# Substitutions in a minibinder against a bacterial Rieske domain-containing protein

The target was a bacterial Rieske domain-containing protein.

Target sequence: MTRILQTRTGWSRRKFFVFLGSLTLIYPICRFAAFHVPKKPVLINISKPILTGGYFVASDFVLFDRGDSVWALSRKCTHLGCKLTYHEDRDIFECPCHQSQFHAETGEAIRGPATKPLAFFPVEKRASDPFYVVTT

Starting binder sequence: PSRAEIRRIARREAEEIRRRLGLSREQARRLENLLRIAFRLFLRGKPEYAIEVVVQSLPYILA

Predicted complex (target, then binder):
Amino acid sequence: MTRILQTRTGWSRRKFFVFLGSLTLIYPICRFAAFHVPKKPVLINISKPILTGGYFVASDFVLFDRGDSVWALSRKCTHLGCKLTYHEDRDIFECPCHQSQFHAETGEAIRGPATKPLAFFPVEKRASDPFYVVTT
Amino acid sequence: PSRAEIRRIARREAEEIRRRLGLSREQARRLENLLRIAFRLFLRGKPEYAIEVVVQSLPYILA
């Protein structure tokens, strides 16, 4: 009795998109690293613990802690550099200069005139004071 | 893809980039966190925003 094993170990549509995403993101990272002059880091210590779902507004960024993710977004508008305001009720950043809007989870520009996303600042979460360290 | 799957992919890709570029462990951890966001954007059909998020953030990742 001949058993035909047809295992299609080829790529599913999902695996194919992940592969394309990896290729699309690896190139700019490698090219940036090859040609970029290293930036001097400025470390900002946050000595206040943030309850899950909370946020902390600093002068240059807003820090978020939503339990399974912790991130910080620059408050510098990508249009002309005005300082953004975080609106908790809509979970957006808004520029007072020309009313650009940005998504608080992704930094994505959702309303112009700004078109480029906000920069993410690295965040280290710690068990003790300082509870967060943000690199700017 | 689920958040868990994106997290696994981001970790794998950050480790590969760390090895290829000789990044520190801290730089790789920062990159992993960034890639979680970038892959989410890419898989939602926003590849140009995913690239730009990475480009805008890299100076701080590699600092």
């Amino acid at each position: 009795m001949t058993r035909i094993l047809q295992t299609r170990t080829g790529w599913s549509r999902r695996k194919f998109f992940v592969f394309l995403g990896s290729l699309t993101l690896i190139y700019p990272i490698c090219r940036f690293a090859a040609f970029h002059v290293p930036k001097k880091p400025v470390l900002i210590n946050i000595s206040k613990p943030i309850l899950t779902g909370g946020y902390f507004v600093a002068s240059d960024f807003v820090l978020f802690d939503r339990g399974d993710s912790v991130w910080a977004l620059s408050r510098k508008c990508t249009h002309l550099g005005c300082k953004l305001t975080y609106h908790e009720d809509r979970d957006i950043f808004e520029c007072p200069c020309h009313q650009s809007q940005f998504h608080a989870e992704t930094g994505e520009a959702i309303r112009g005139p700004a078109t480029k996303p906000l920069a993410f600042f690295p965040v280290e979460k710690r068990a003790s004071d300082p509870f967060y360290v943000v690199t700017t | 893809p689920s958040r868990a799957e994106i997290r696994r992919i981001a970790r794998r890709e950050a480790e590969e980039i760390r090895r290829r570029l000789g990044l520190s462990r801290e730089q790789a951890r920062r990159l992993e966190n960034l890639l979680r966001i970038a892959f989410r954007l890419f898989l939602r059909g926003k590849p140009e925003y995913a690239i730009e998020v990475v480009v805008q953030s890299l100076p701080y990742i590699l600092a």

All structures and binding effects here were computed rather than measured, so any of them may be mistaken.

## Step 1

Lys46Arg + Pro59Ala + Tyr60Arg was predicted to impair binding severely. Binder Lys46 had formed a salt bridge with target Glu108, while in helix 3 Pro59 had rested on target Phe32 and Tyr60 among target Lys39, Ala119, Phe121, Pro122 and Thr136. The variant could not be placed reliably. Losing that aromatic ring was a plausible cause, though it was not tested alone.

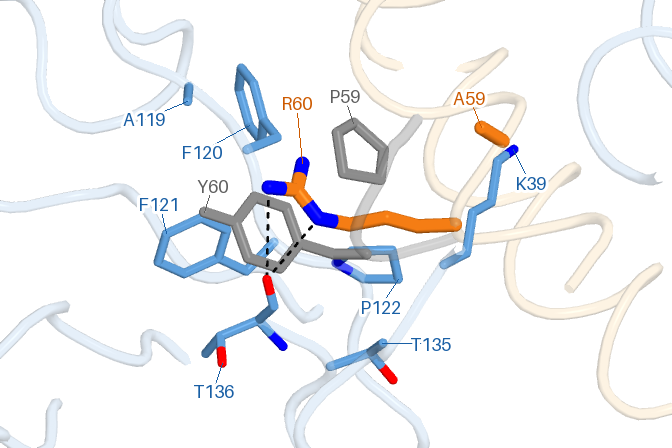
Tyr60Arg and Pro59Ala, with old side chains in gray, new ones in orange, and target residues including Lys39, Phe121 and Pro122 in blue. Dashes in these pictures mark polar contacts in a single prediction; only those that persist from model to model count as bonds in the text.

## Step 2

Phe39Tyr left predicted binding essentially unchanged and was not kept. Either ring lay on target Gly21, Ser22 and Leu25 from helix 2. The new hydroxyl hydrogen-bonded to Ser22, but binder Glu13 lost its contact with that serine, so gain and loss may have cancelled.

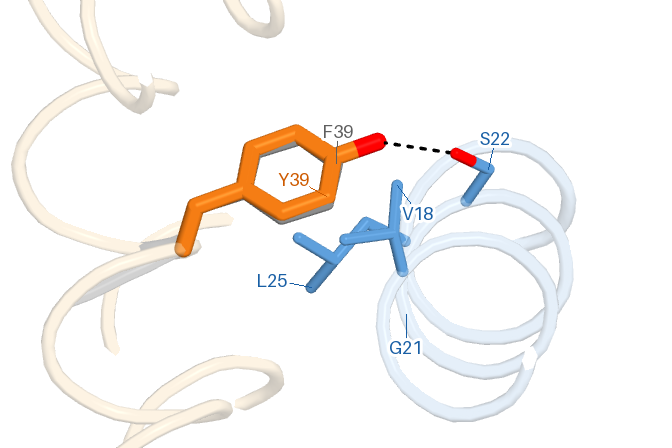
Phe39Tyr beside target Val18, Gly21, Ser22 and Leu25.

## Step 3

Phe42Ile + Leu58Val was computed to be strongly unfavorable. Phe42 in helix 2 had covered target Leu20, Gly21 and Thr24, and Leu58 in helix 3 had met target Ile29 and Phe32. No convincing complex remained. Glycine leaves a hollow on a helix that a flat ring covers well, and the smaller, beta-branched replacements may have underfilled either patch.

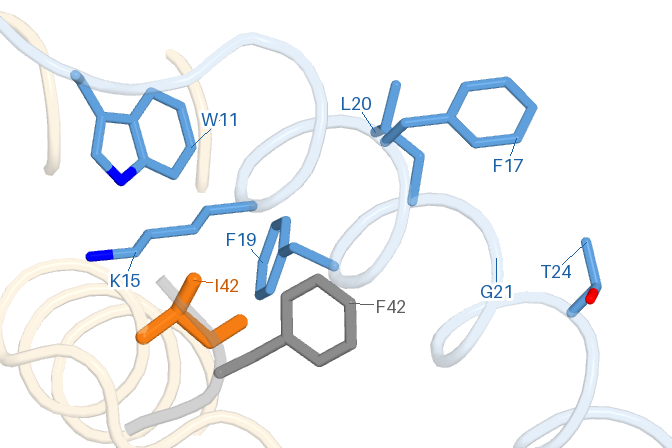
Phe42Ile with target residues including Phe17, Leu20, Gly21 and Thr24.

## Step 4

Pro59Ala + Tyr60Ile was predicted to impair binding greatly. The proline's contact with target Phe32 and the tyrosine's seat beside target Phe121 and Pro122 gave way to an uncertain arrangement. Isoleucine is hydrophobic but may have lacked the ring's breadth. However, Pro59Ala also appeared in step 1 and could have accounted for both results.

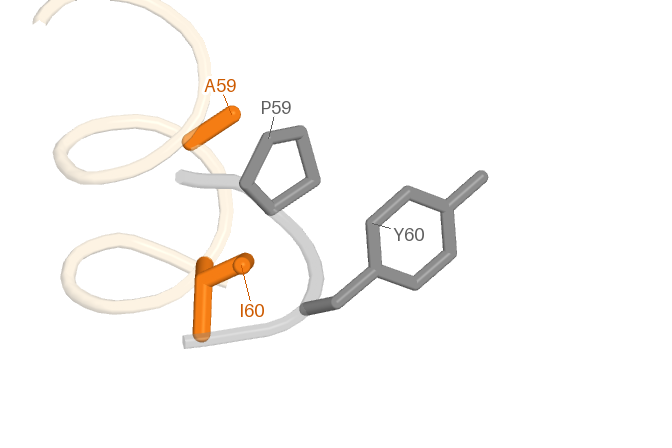
Tyr60Ile and Pro59Ala, with the old binder superimposed on the new pose and no target residue near enough to draw.

## Step 5

For Leu21Phe + Ile37Leu + Tyr49Asp, the computed effect was highly unfavorable. Binder Leu21 had only grazed target Ile29 and Ala33, Ile37 had leaned on target Phe120, and Tyr49 had lain against target Glu108. With a substitution in each helix and no trustworthy complex to inspect, the damage could not be assigned to any one.

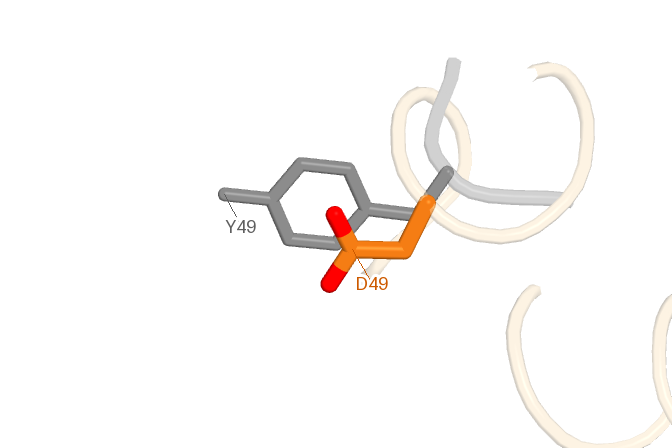
Tyr49Asp, with the previous binder overlaid on the new pose and the target out of range.

## Step 6

Glu5Pro + Arg30Phe was predicted to impair binding sharply, so the starting sequence remained the best design so far. Binder Glu5 had paired with target Arg14, and Arg30 had lain along target Pro122 and Thr135. The variant found no dependable placement. Proline removed a complementary charge and may have disturbed helix 1, while a rigid ring may have fitted poorly where flexible arginine had been.

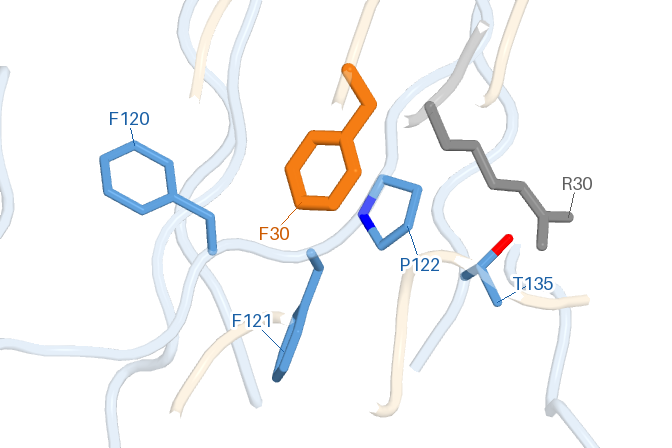
Arg30Phe with target Phe120, Phe121, Pro122 and Thr135.

## Step 7

Leu41Ile was predicted to improve binding and was carried forward. This helix 2 side chain touched target Thr106 both before and after, so the contacts did not explain the gain. Isoleucine branches nearer the backbone, which perhaps gave a closer fit to that target loop at the same volume.

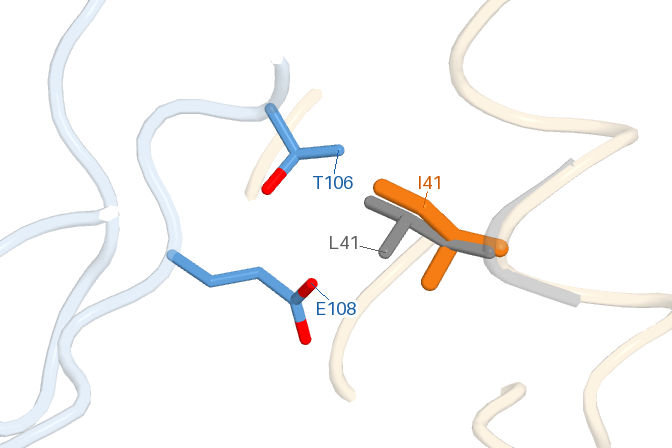
Leu41Ile next to target Thr106 and Glu108.

## Step 8

Leu62Tyr was computed to be very unfavorable and was discarded. Near the end of helix 3, the leucine had nestled against target Phe32 and His36; with tyrosine, the binder's position became uncertain. Since nothing else was substituted, this site apparently suited a compact aliphatic group better than a longer ring with a polar tip.

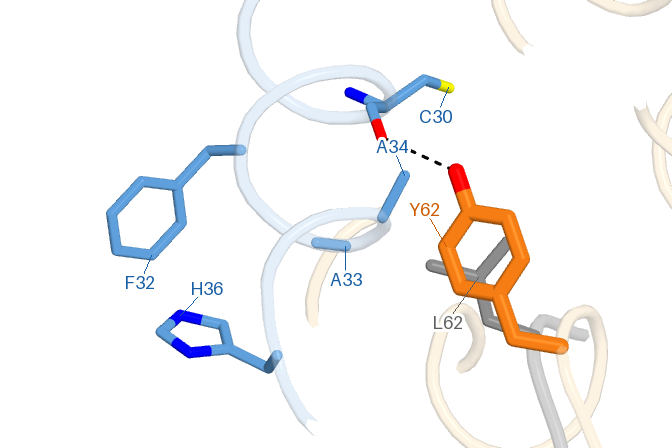
Leu62Tyr with target residues including Phe32, Ala33 and His36.

## Step 9

Ile9Ala + Tyr49Asp was predicted to improve binding greatly, and both joined Leu41Ile in the best design so far. In helix 1, Ala9 only brushed target Val18, where isoleucine had made solid contact. In helix 3, Tyr49 had lain against target Glu108 and Pro117 and hydrogen-bonded to the backbone of Ala109 and Thr115. Aspartate gave this up and put a negative charge near Glu108.

Those local changes did not explain the result. Elsewhere, however, binder Glu13 gained packing and a backbone hydrogen bond with target Ile26, and binder Ile37 reached target Thr106, so smaller side chains may have let the helices settle. Neither substitution could be credited alone, but Tyr49Asp, also present in step 5, was evidently not ruinous in every setting.

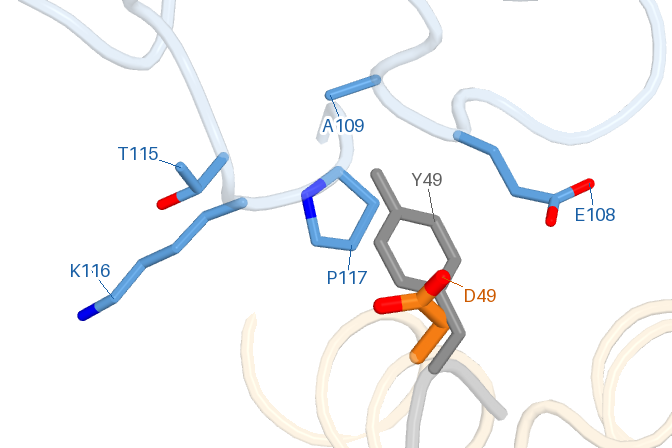
Tyr49Asp with target Glu108, Ala109, Thr115, Lys116 and Pro117.

## Step 10

Glu13Arg + Leu21Pro + Phe42Val came out as strongly unfavorable in the computation. Binder Glu13 had engaged target Ser22 and Ile26, Leu21 had touched target Ala33, and Phe42 had covered the patch around target Gly21. None of the replacements held a lasting contact. The binder shifted, also separating its Ile17, Ile37 and Leu43 from target Ile29, Thr106 and Val18, respectively. Charge reversal or proline in helix 1 could have been responsible, as could losing the Phe42 ring, as in step 3.

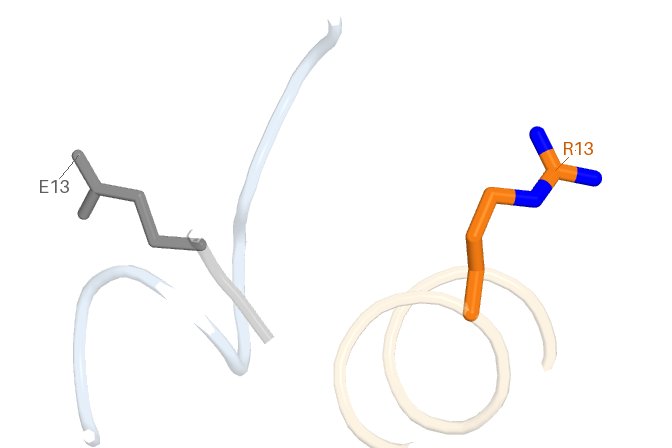
Glu13Arg, with the earlier binder aligned to the new pose and no target residue close by.

## Step 11

Ser2Phe + Ile17Met was computed to be roughly neutral, and neither was retained. In the binder's opening loop, Phe2 lay against target Arg14, which serine had scarcely reached. Met17 kept the helix 1 contacts with target Ile26 and Ile29 and added Cys30. Hydrogen bonds also appeared between the binder's Pro1 backbone and target Arg14, and between binder Arg29 and the target's Val123 backbone. Why these additions brought no benefit was unclear.

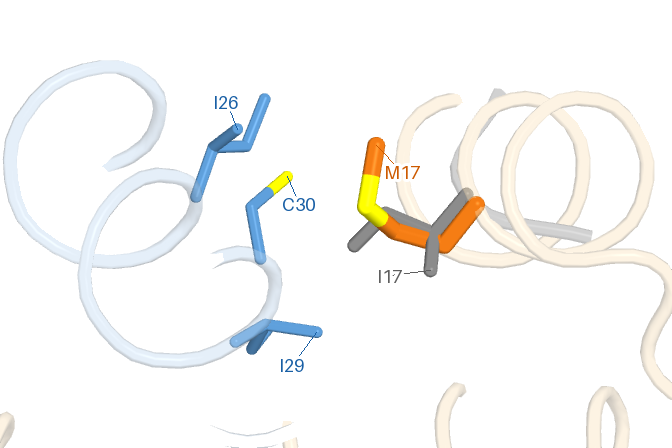
Ile17Met beside target Ile26, Ile29 and Cys30.

## Step 12

Asn33Gln + Val53Met + Ile61Val was computed to be favorable, giving a new best design so far. In helix 2, Asn33 had lacked a steady partner, whereas Gln33 hydrogen-bonded to the backbone of target strand residues Val70 and Val123 and packed against Phe120 and Val123. In helix 3, Met53 kept valine's contact with target Pro117 but left Phe120, which Val61 now touched; Ile61 had merely skimmed target Pro122.

Binder Arg29 and Gln56 gained hydrogen bonds to the target backbone at Val123 and Pro117, respectively, while those from binder Glu13 to target Ile26 and binder Arg30 to target Thr135 disappeared. Glutamine's extra methylene plausibly brought its amide within reach of the strands, although its contribution was not isolated.

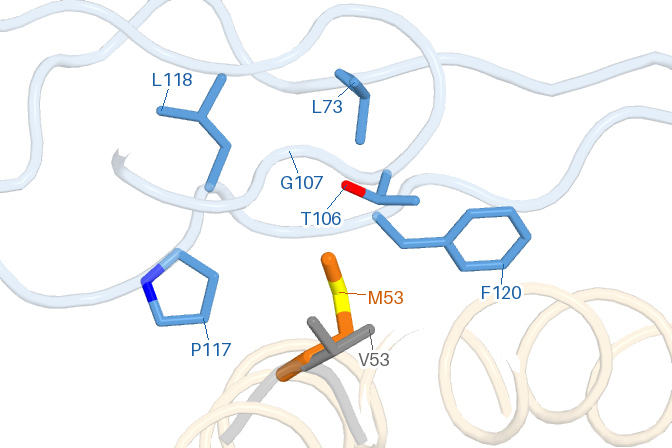
Val53Met with target residues including Pro117, Leu118 and Phe120.

## Step 13

Gln56Trp was predicted to impair binding and was dropped. The helix 3 glutamine had hydrogen-bonded to the backbone of target Pro117, and tryptophan found no stable partner. The binder moved, costing its Glu5 the salt bridge with target Arg14 and its Glu13 the contact with target Ile26. A slender amide probably suited this exposed backbone better than a bulky indole.

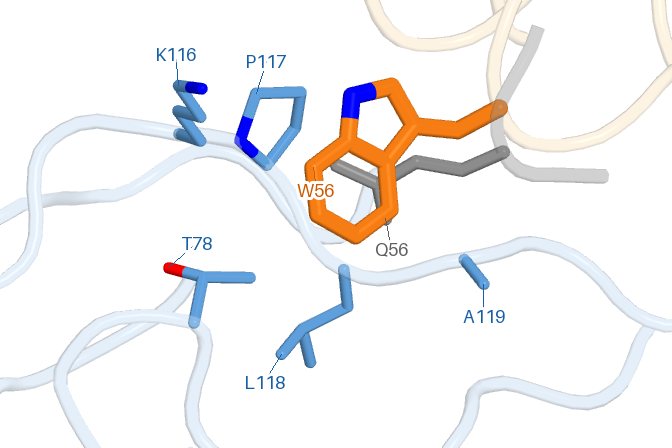
Gln56Trp with target residues including Lys116, Pro117 and Ala119.

## Step 14

The computed effect of Ile37Met + Ser57Asn was severely unfavorable. Binder Ile37 had fitted among target Trp71, Thr106 and Phe120, while binder Ser57 had touched Phe120 and hydrogen-bonded to its backbone. No reliable binding mode survived. Both replacements were longer, so either might have crowded this site.

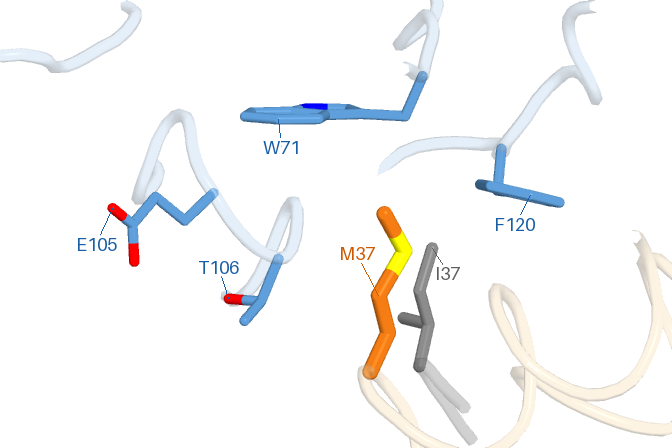
Ile37Met with target Trp71, Glu105, Thr106 and Phe120.

## Step 15

Arg40Asn + Ala50Ser + Ser57Tyr was predicted to impair binding heavily. Arg40 in helix 2 had formed a salt bridge with target Glu105, and Ala50 in helix 3 had hardly met target Leu25. The variant's placement was doubtful. As in step 14, enlarging binder Ser57 beside the backbone of target Phe120 was a suspect, though the lost charge could also have mattered.

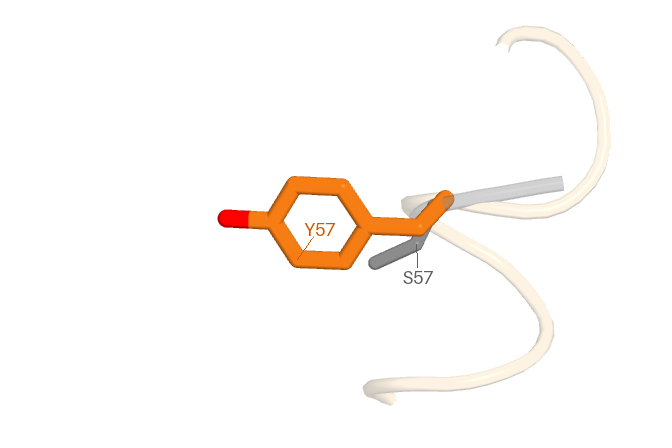
Ser57Tyr, with the old binder fitted onto the new pose and no target residue within range.

## Step 16

Gln33Val + Met53Phe + Val55Phe was computed to be deeply unfavorable and was not adopted. Binder Gln33 had bridged target Val70 and Val123, Met53 had rested on target Pro117, and Val55 had just reached target Phe32. No credible complex emerged. Valine's side chain could not replace the amide's hydrogen bonds, and the new rings may have overloaded helix 3.

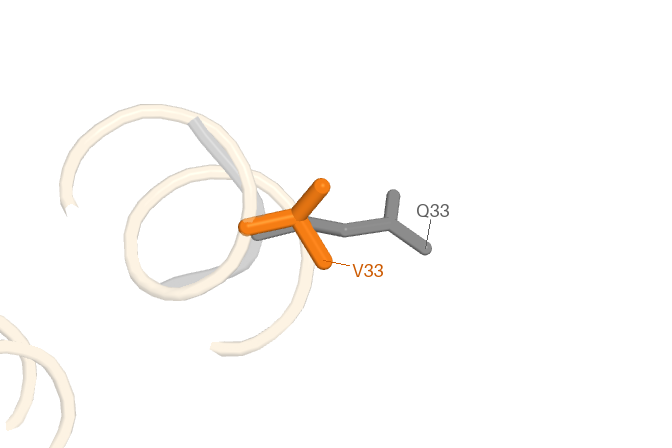
Gln33Val, with the preceding binder superimposed on the new pose and the target too distant to draw.

## The final design

The best design overall came from step 12. It carried Ile9Ala + Asn33Gln + Leu41Ile + Tyr49Asp + Val53Met + Ile61Val, which together were predicted to improve binding greatly over the start.

Final binder sequence: PSRAEIRRAARREAEEIRRRLGLSREQARRLEQLLRIAFRIFLRGKPEDAIEMVVQSLPYVLA

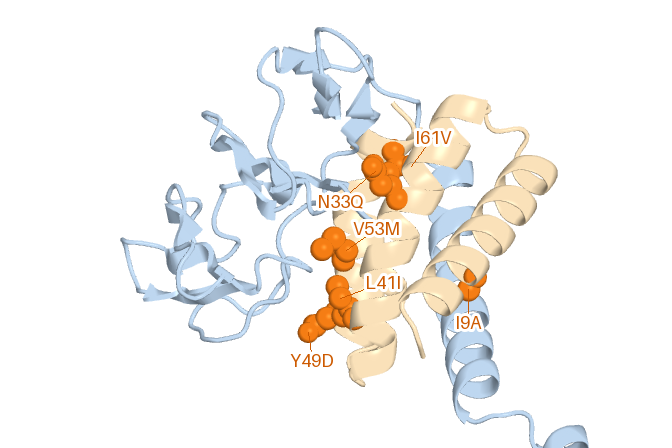
The final complex, with the target pale blue, the binder pale orange, and side chains that differ from the start as orange spheres.

## What this target wants from a binder

Along the target's helical stretch from Phe17 to Ala33, the predictions favored hydrophobic cover: aromatic rings at binder positions 39 and 42 over target Gly21, and leucines at 58 and 62 against target Phe32. Position 39 accepted phenylalanine or tyrosine.

Around target Thr106 and Pro117 to Val123, they favored binder isoleucines at 37 and 41, tyrosine at 60, and polar side chains sized to reach the target backbone: Gln33, Gln56 and Ser57. Complementary charges completed the interface, with binder Glu5 and Glu52 facing target Arg14 and Lys116, and binder Arg40, Arg44 and Lys46 facing target Glu105 or Glu108. Smaller residues at binder positions 9 and 49 were favored as a pair.

The clearest things to avoid in the binder were tryptophan at 56 and tyrosine at 62, each tested alone. From combined substitutions only, the predictions also argued against shrinking Phe42, enlarging Ser57, replacing Pro59 and Tyr60 together, and putting proline into helix 1.